Q: The target is a Uma2 family endonuclease from an Anaerolineae bacterium, possibly just one domain: MTVQQQLITAAQFWSMASLASDKQHELVKGELIEMPPPNRVNSILAAFLVYALRKHIEEAEIEGYVLGADGGYTLSEMDVRVPDVSFIFKSRLPNPADREAIIAPDIAVEVISPSETPRLVHEKTALYLQAGTSLVWNIYPEDKIVEVWTSGDSNTLRMQMLDSTHTLTGGIILPKFSVAIDLIFKQIIP

The starting binder is a nanobody: QVQLVESGGGLVQAGGSLRLSCAASGRTDRILVVGWFRQAPGKEREIVGAILTRIGDTYYADSVRGRVTISRDYAQNTVYLQMNSLKPEDTAVYYCAAAGPSDDESVTEESLYNYWGQGTQVTVSS

The two are predicted to dock like this:
Amino acid sequence: MTVQQQLITAAQFWSMASLASDKQHELVKGELIEMPPPNRVNSILAAFLVYALRKHIEEAEIEGYVLGADGGYTLSEMDVRVPDVSFIFKSRLPNPADREAIIAPDIAVEVISPSETPRLVHEKTALYLQAGTSLVWNIYPEDKIVEVWTSGDSNTLRMQMLDSTHTLTGGIILPKFSVAIDLIFKQIIP
Amino acid sequence: QVQLVESGGGLVQAGGSLRLSCAASGRTDRILVVGWFRQAPGKEREIVGAILTRIGDTYYADSVRGRVTISRDYAQNTVYLQMNSLKPEDTAVYYCAAAGPSDDESVTEESLYNYWGQGTQVTVSS
């Protein structure tokens, strides 16, 4: 018997019975990957960031969507990823119901669990940026740090590591957005 | 990549008006900021103003505040610099410049901008 993984497209992914499952899935280079159950710490931090982003775009009268952990993006014909939080300008997503449209968020936020290897984190970050995401925020609850990733020159990536003494900003995507990193991690203090 | 072409320069009398255009072509979907710079003979190049392409927010240098307006036409991938009440001190070569994603928020710094036009001459006579 030959063991093989049949690759599927994003279109096939969206049409599959994954819609009838209690489990969240991603499509990684054509392979269907079942995601681990979300943990409560990640959910608390994601909810706070949804609030911070929604509050900001309402106050600044910015036309955009803020998505929680259930909103997936078709990043290529073979990749569908689901960030913990995301932001996308409405002008870039004229039909939010079209899940098959190839589009990356403007900002992707991942709350990194201890079980995730640096390789997997870096692959996902690179995929977002390659697909057109402008900023990726990787949040490490145990270390109380935030990595801010952007595209650099000549197909390079740049990362800035921030700790509780710093402020997380929206760069040129959301230039007046700011939140103290200390405030982010205070959300999970017992 | 991105190509930027300025147009609309020329000779104008003091107190007059002029509109410069910056037409962008190529991979314009990644342009997040467009800036206008100018360089007078023998001086360093300086910011005139900038526009954030997603939200439309603008910045203007103090030397031109109240006299210039930056706008864009999304359908034509064109950014305009409207200059009014022109002074002889405004005589310079005007450049448009563009940048993509960056963790740097300083729209006034030349180092933010990856793409530059070739410039257009504006001459204001007394």

How does it sit?

A: Structures and outcomes here are computed predictions, and real binding may differ. Numbering runs sequentially along each chain, not by an antibody scheme.

In CDR1, binder L32 rests against I172 and I173 of a target loop. In CDR2, L52 meets target P175, while I55 lies against target I62, F89 and P175. Binder R54 leans on target F89 and forms a salt bridge with D106, close to the like-charged R92. In CDR3, P101 contacts target S134, and E105 lies against target G171 and hydrogen-bonds to T169. This design is the first incumbent, and all replacements are in the binder.

Q: Are L32→P, I55→F and D104→A together harmful or helpful?

A: Very harmful, the prediction suggests. The candidate has no reliable placement on the target. L32 and I55 both supply hydrophobic contacts in the incumbent, whereas D104 only grazes target I172. Proline may distort CDR1 and phenylalanine may crowd its site, but the effects cannot be separated.

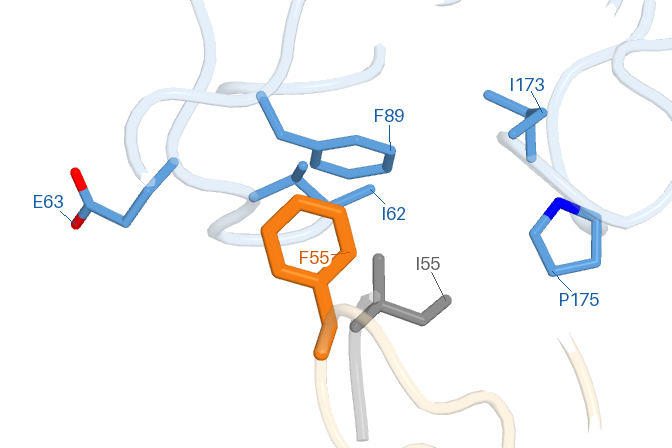
I55→F laid onto the incumbent's pose near target I62, F89 and P175, with the old side chain gray, the new one orange and target residues blue. Dashes in these pictures mark polar contacts in a single prediction; a bond that most other predictions lack is treated as absent in the text.

Q: Are I55→P, P101→H and D103→A expected to enhance or reduce affinity?

A: They are expected to reduce it sharply, and the pose becomes uncertain. I55's hydrophobic contacts and P101's contact with target S134 are both at stake, while D103 is peripheral. Adding one proline and removing another could reshape both loops.

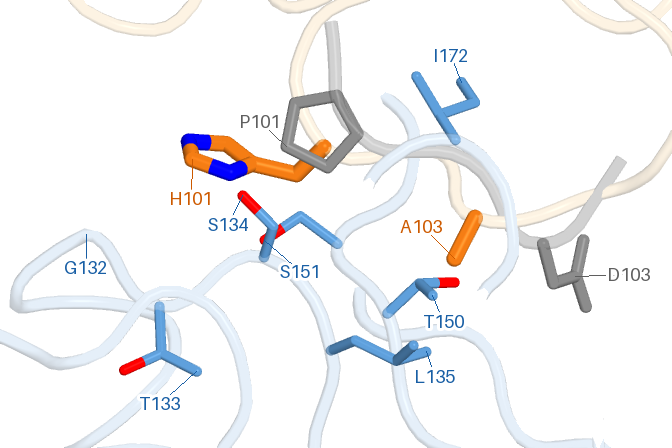
D103→A and P101→H near target S134, L135 and T150.

Q: How does the L32→A candidate bind compared with the incumbent?

A: More weakly, by prediction, and without a dependable pose. Leucine reaches target I172 and I173, and alanine's methyl group is probably too short to cover them.

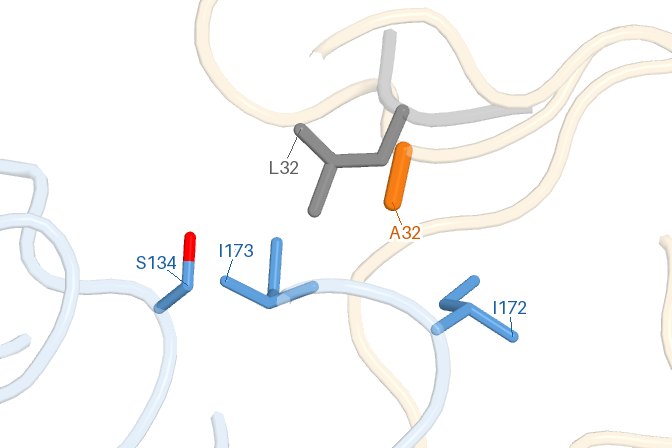
L32→A beside target S134, I172 and I173.

Q: True or false: a candidate with L52→F, D57→E and D103→A would outperform the incumbent.

A: True, as modelled, and it becomes the incumbent. F52 keeps target P175 and also reaches I172. Where D57 merely brushes target K176, the longer E57 lies along it and forms a salt bridge. A103 makes only glancing contacts, around target L135, V148 and T150.

Binder V33 and S102 now meet target I172 too, while R54 loses its salt bridge to D106 and settles against R92. Wider hydrophobic coverage and the new charge pair may both help, but no replacement is isolated.

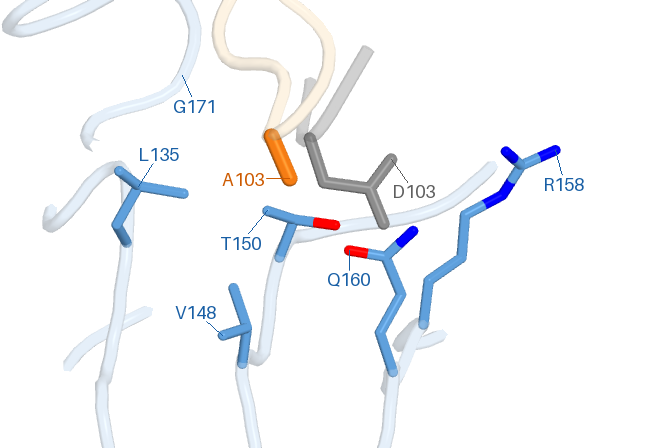
D103→A near target L135, V148, T150 and Q160.

Q: Would you keep or drop V33→S, R54→Y and D104→L?

A: Drop them; predicted binding suffers badly, and no trustworthy pose emerges. Serine takes away a nonpolar side chain next to target I172, and tyrosine puts a rigid ring where flexible R54 lies against target F89 and R92. Either could matter, as could L104, though D104 has little contact.

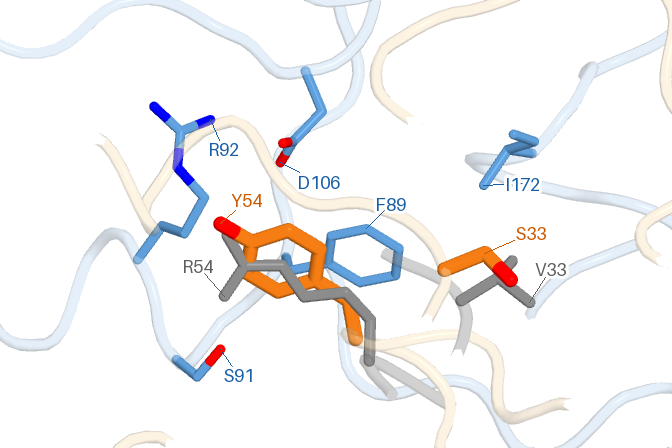
R54→Y and V33→S with target F89, R92, D106 and I172.

Q: Do I55→N, G100→Q and P101→N help or harm?

A: They appear to do great harm, and the model cannot place the candidate with confidence. Asparagine is a poor chemical match for I55's nonpolar partners. Meanwhile, CDR3 loses a glycine skirting target I172 and the proline against S134, which may alter its shape. The blame cannot be apportioned.

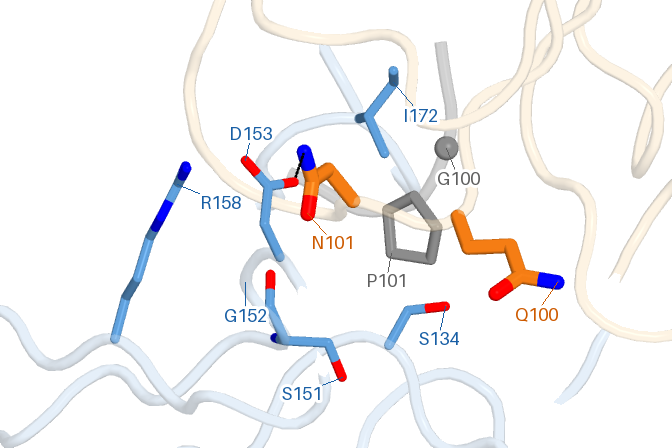
P101→N and G100→Q near target S134, S151 and I172.

Q: Is V33→E expected to raise or lower affinity?

A: It is expected to lower it greatly, leaving the pose unresolved. Valine contacts target I172, and a carboxylate there would probably lose water without finding a compensating partner.

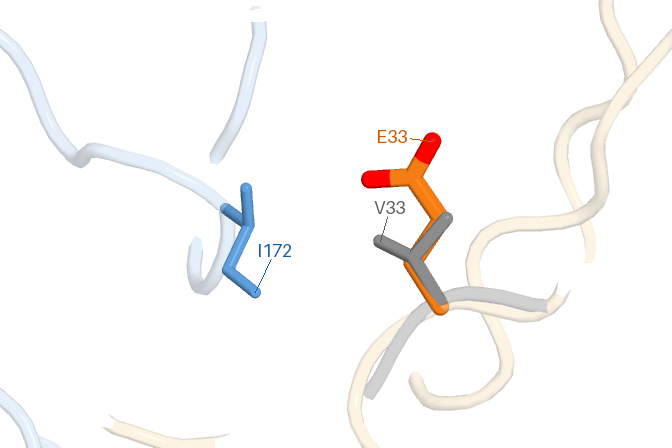
V33→E laid onto the incumbent's pose beside target I172.

Q: How does V33→L compare with the incumbent?

A: It is predicted to bind more tightly and becomes the incumbent. Both side chains contact target I172, so no new partner explains the gain. The larger leucine may simply fill the space better.

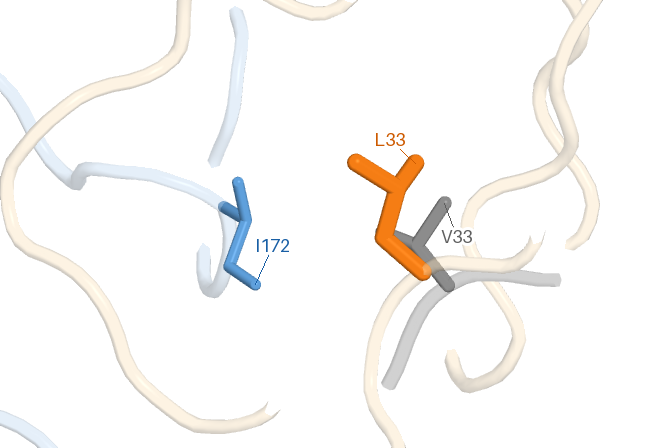
V33→L beside target I172.

Q: True or false: I55→V, D104→K and Y115→S together would beat the incumbent.

A: False; the candidate is predicted to underperform. V55 retains target I62, F89 and P175. K104, like the aspartate, only skims the target, and binder position 115 has no consistent contact either way. Binder E105 trades target G171 for contact and a hydrogen bond with T169. These contacts do not clearly explain the decline, though valine may fit less snugly.

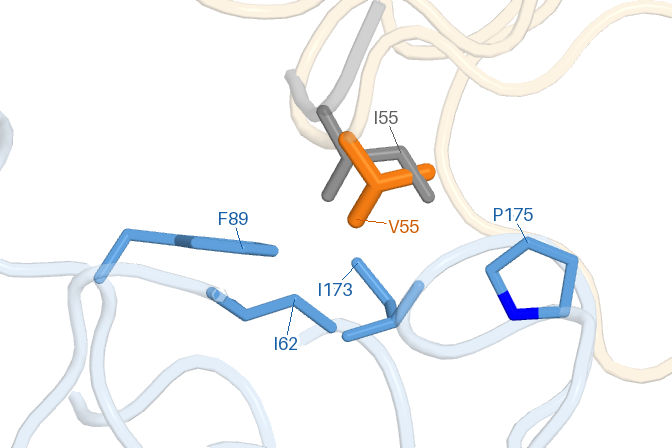
I55→V among target I62, F89, I173 and P175.

Q: Keep or drop R54→A, A103→E and E105→D?

A: Drop them; modelled binding falls steeply. A54 still touches target F89 but no longer reaches R92, and the shorter D105 only grazes target G171, where glutamate rests against it. E103 gains a hydrogen bond to target T150. Neither that bond nor relief from the like charge near R92 rescues the combination, perhaps because too much contact surface is lost.

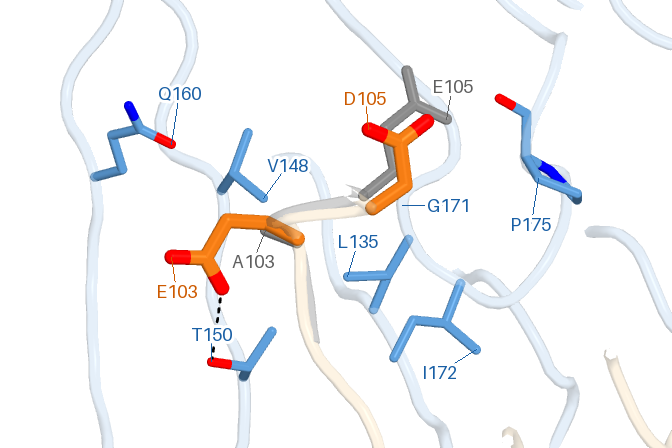
A103→E and E105→D near target T150, Q160 and G171.

Q: Is L32→F harmful or helpful?

A: Helpful, according to the prediction, and it joins the incumbent. The ring keeps target I172 and I173 and extends to S134, although binder R54 loses its contact with target R92. Together with the alanine result, this suggests that position 32 rewards hydrophobic bulk.

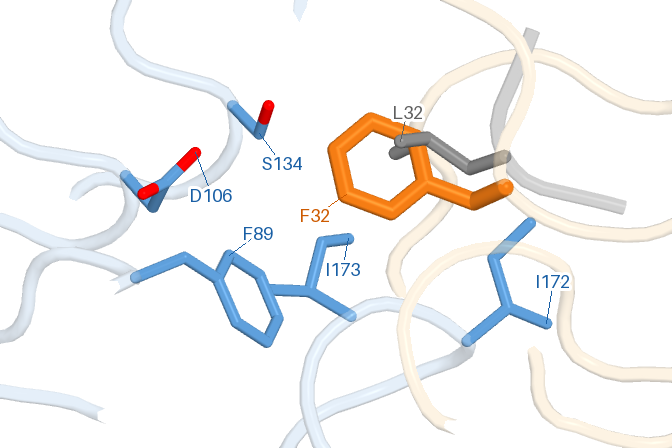
L32→F near target S134, I172 and I173.

Q: Should F52→M enhance or reduce affinity?

A: A reduction is expected. Methionine holds on to target P175 but loses I172, as with the original leucine, which also misses that residue. The broad ring seems better suited to spanning them, which suggests F52 contributes to the earlier combined gain.

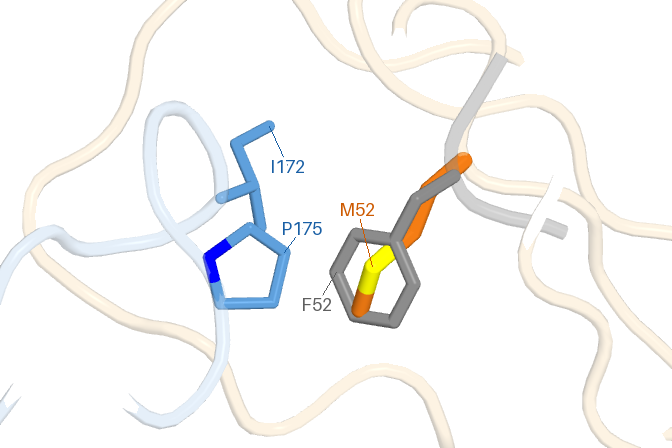
F52→M beside target I172 and P175.

Q: How does a candidate with R30→T, P101→I and D104→L bind relative to the incumbent?

A: Far more weakly in the prediction, with no credible pose. In the incumbent, R30 of CDR1 lies against target G132 and hydrogen-bonds to its backbone, a reach threonine probably lacks. P101, against target S134, may also stiffen CDR3, while D104 is marginal. Every candidate replacing P101 so far fares badly, but always with other replacements alongside.

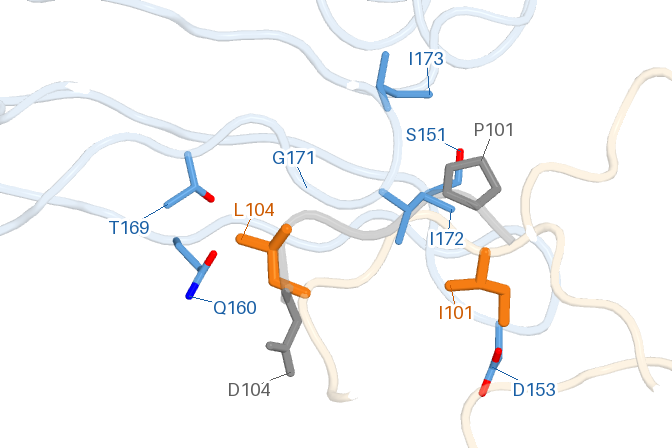
P101→I and D104→L near target S151, G171 and I172.

Q: True or false: G100→N would outperform the incumbent.

A: False; it is predicted to fall far short. The nanobody adopts a different pose, with N100 brushing target S151 instead of I172. Glycine contributes little contact, so its value probably lies in its small size or the backbone angles it allows.

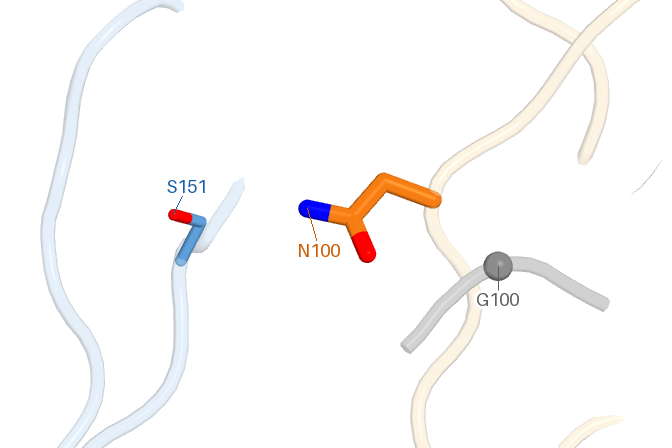
G100→N near target S151.

Q: Would you keep I55→W or drop it?

A: Drop it; computed binding is much poorer. Tryptophan retains target P175 but loses I62 and F89. The indole is probably too large for the space that isoleucine fits.

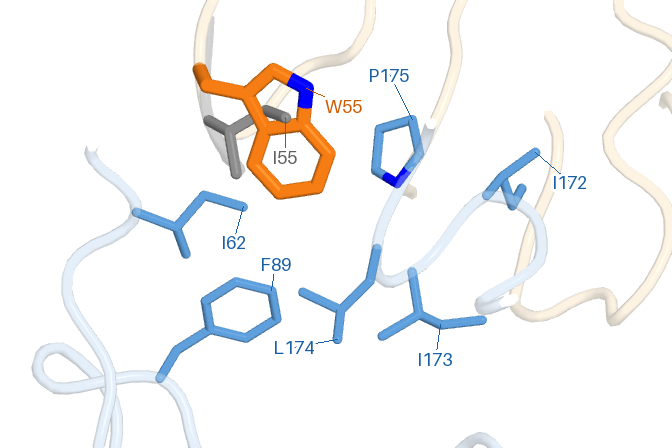
I55→W with target I62, F89 and P175.

Q: Which design comes out best overall?

A: The one carrying L32→F, V33→L, L52→F, D57→E and D103→A. It has a confidently modelled interface and is predicted to bind far better than the start: QVQLVESGGGLVQAGGSLRLSCAASGRTDRIFLVGWFRQAPGKEREIVGAIFTRIGETYYADSVRGRVTISRDYAQNTVYLQMNSLKPEDTAVYYCAAAGPSADESVTEESLYNYWGQGTQVTVSS

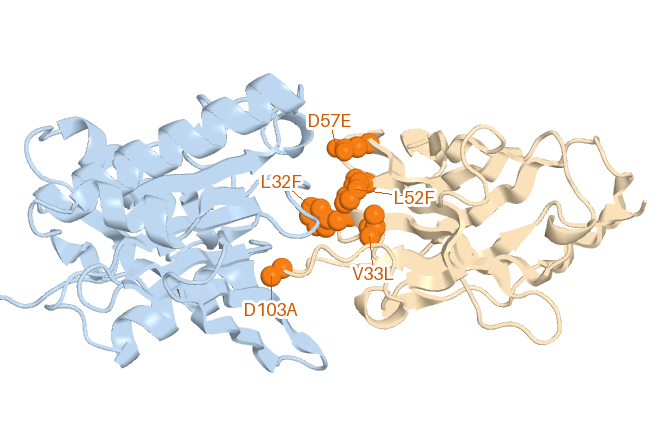
The whole final complex, with the target pale blue, the binder pale orange and side chains that differ from the start as orange spheres.

Q: What does this target want from a binder?

A: The predictions favor hydrophobic coverage of the target loop bearing I172, I173 and P175. That means aromatic rings at binder positions 32 and 52, leucine at 33, and isoleucine at 55, where the fit against target I62 and F89 seems to limit size.

Around that core, the favored design has long polar side chains: R30 at the backbone of target G132, R54 against F89, E57 paired with K176, and E105 against T169 and G171. None of these is tested alone. In CDR3, the predictions favor keeping G100 and, less certainly, P101, next to the backbone hydrogen bond between binder S102 and target I172.

They disfavor shrinking position 32 to alanine, placing a negative charge at 33, exchanging the ring at 52 for methionine, enlarging 55 to tryptophan, or giving up the glycine at 100.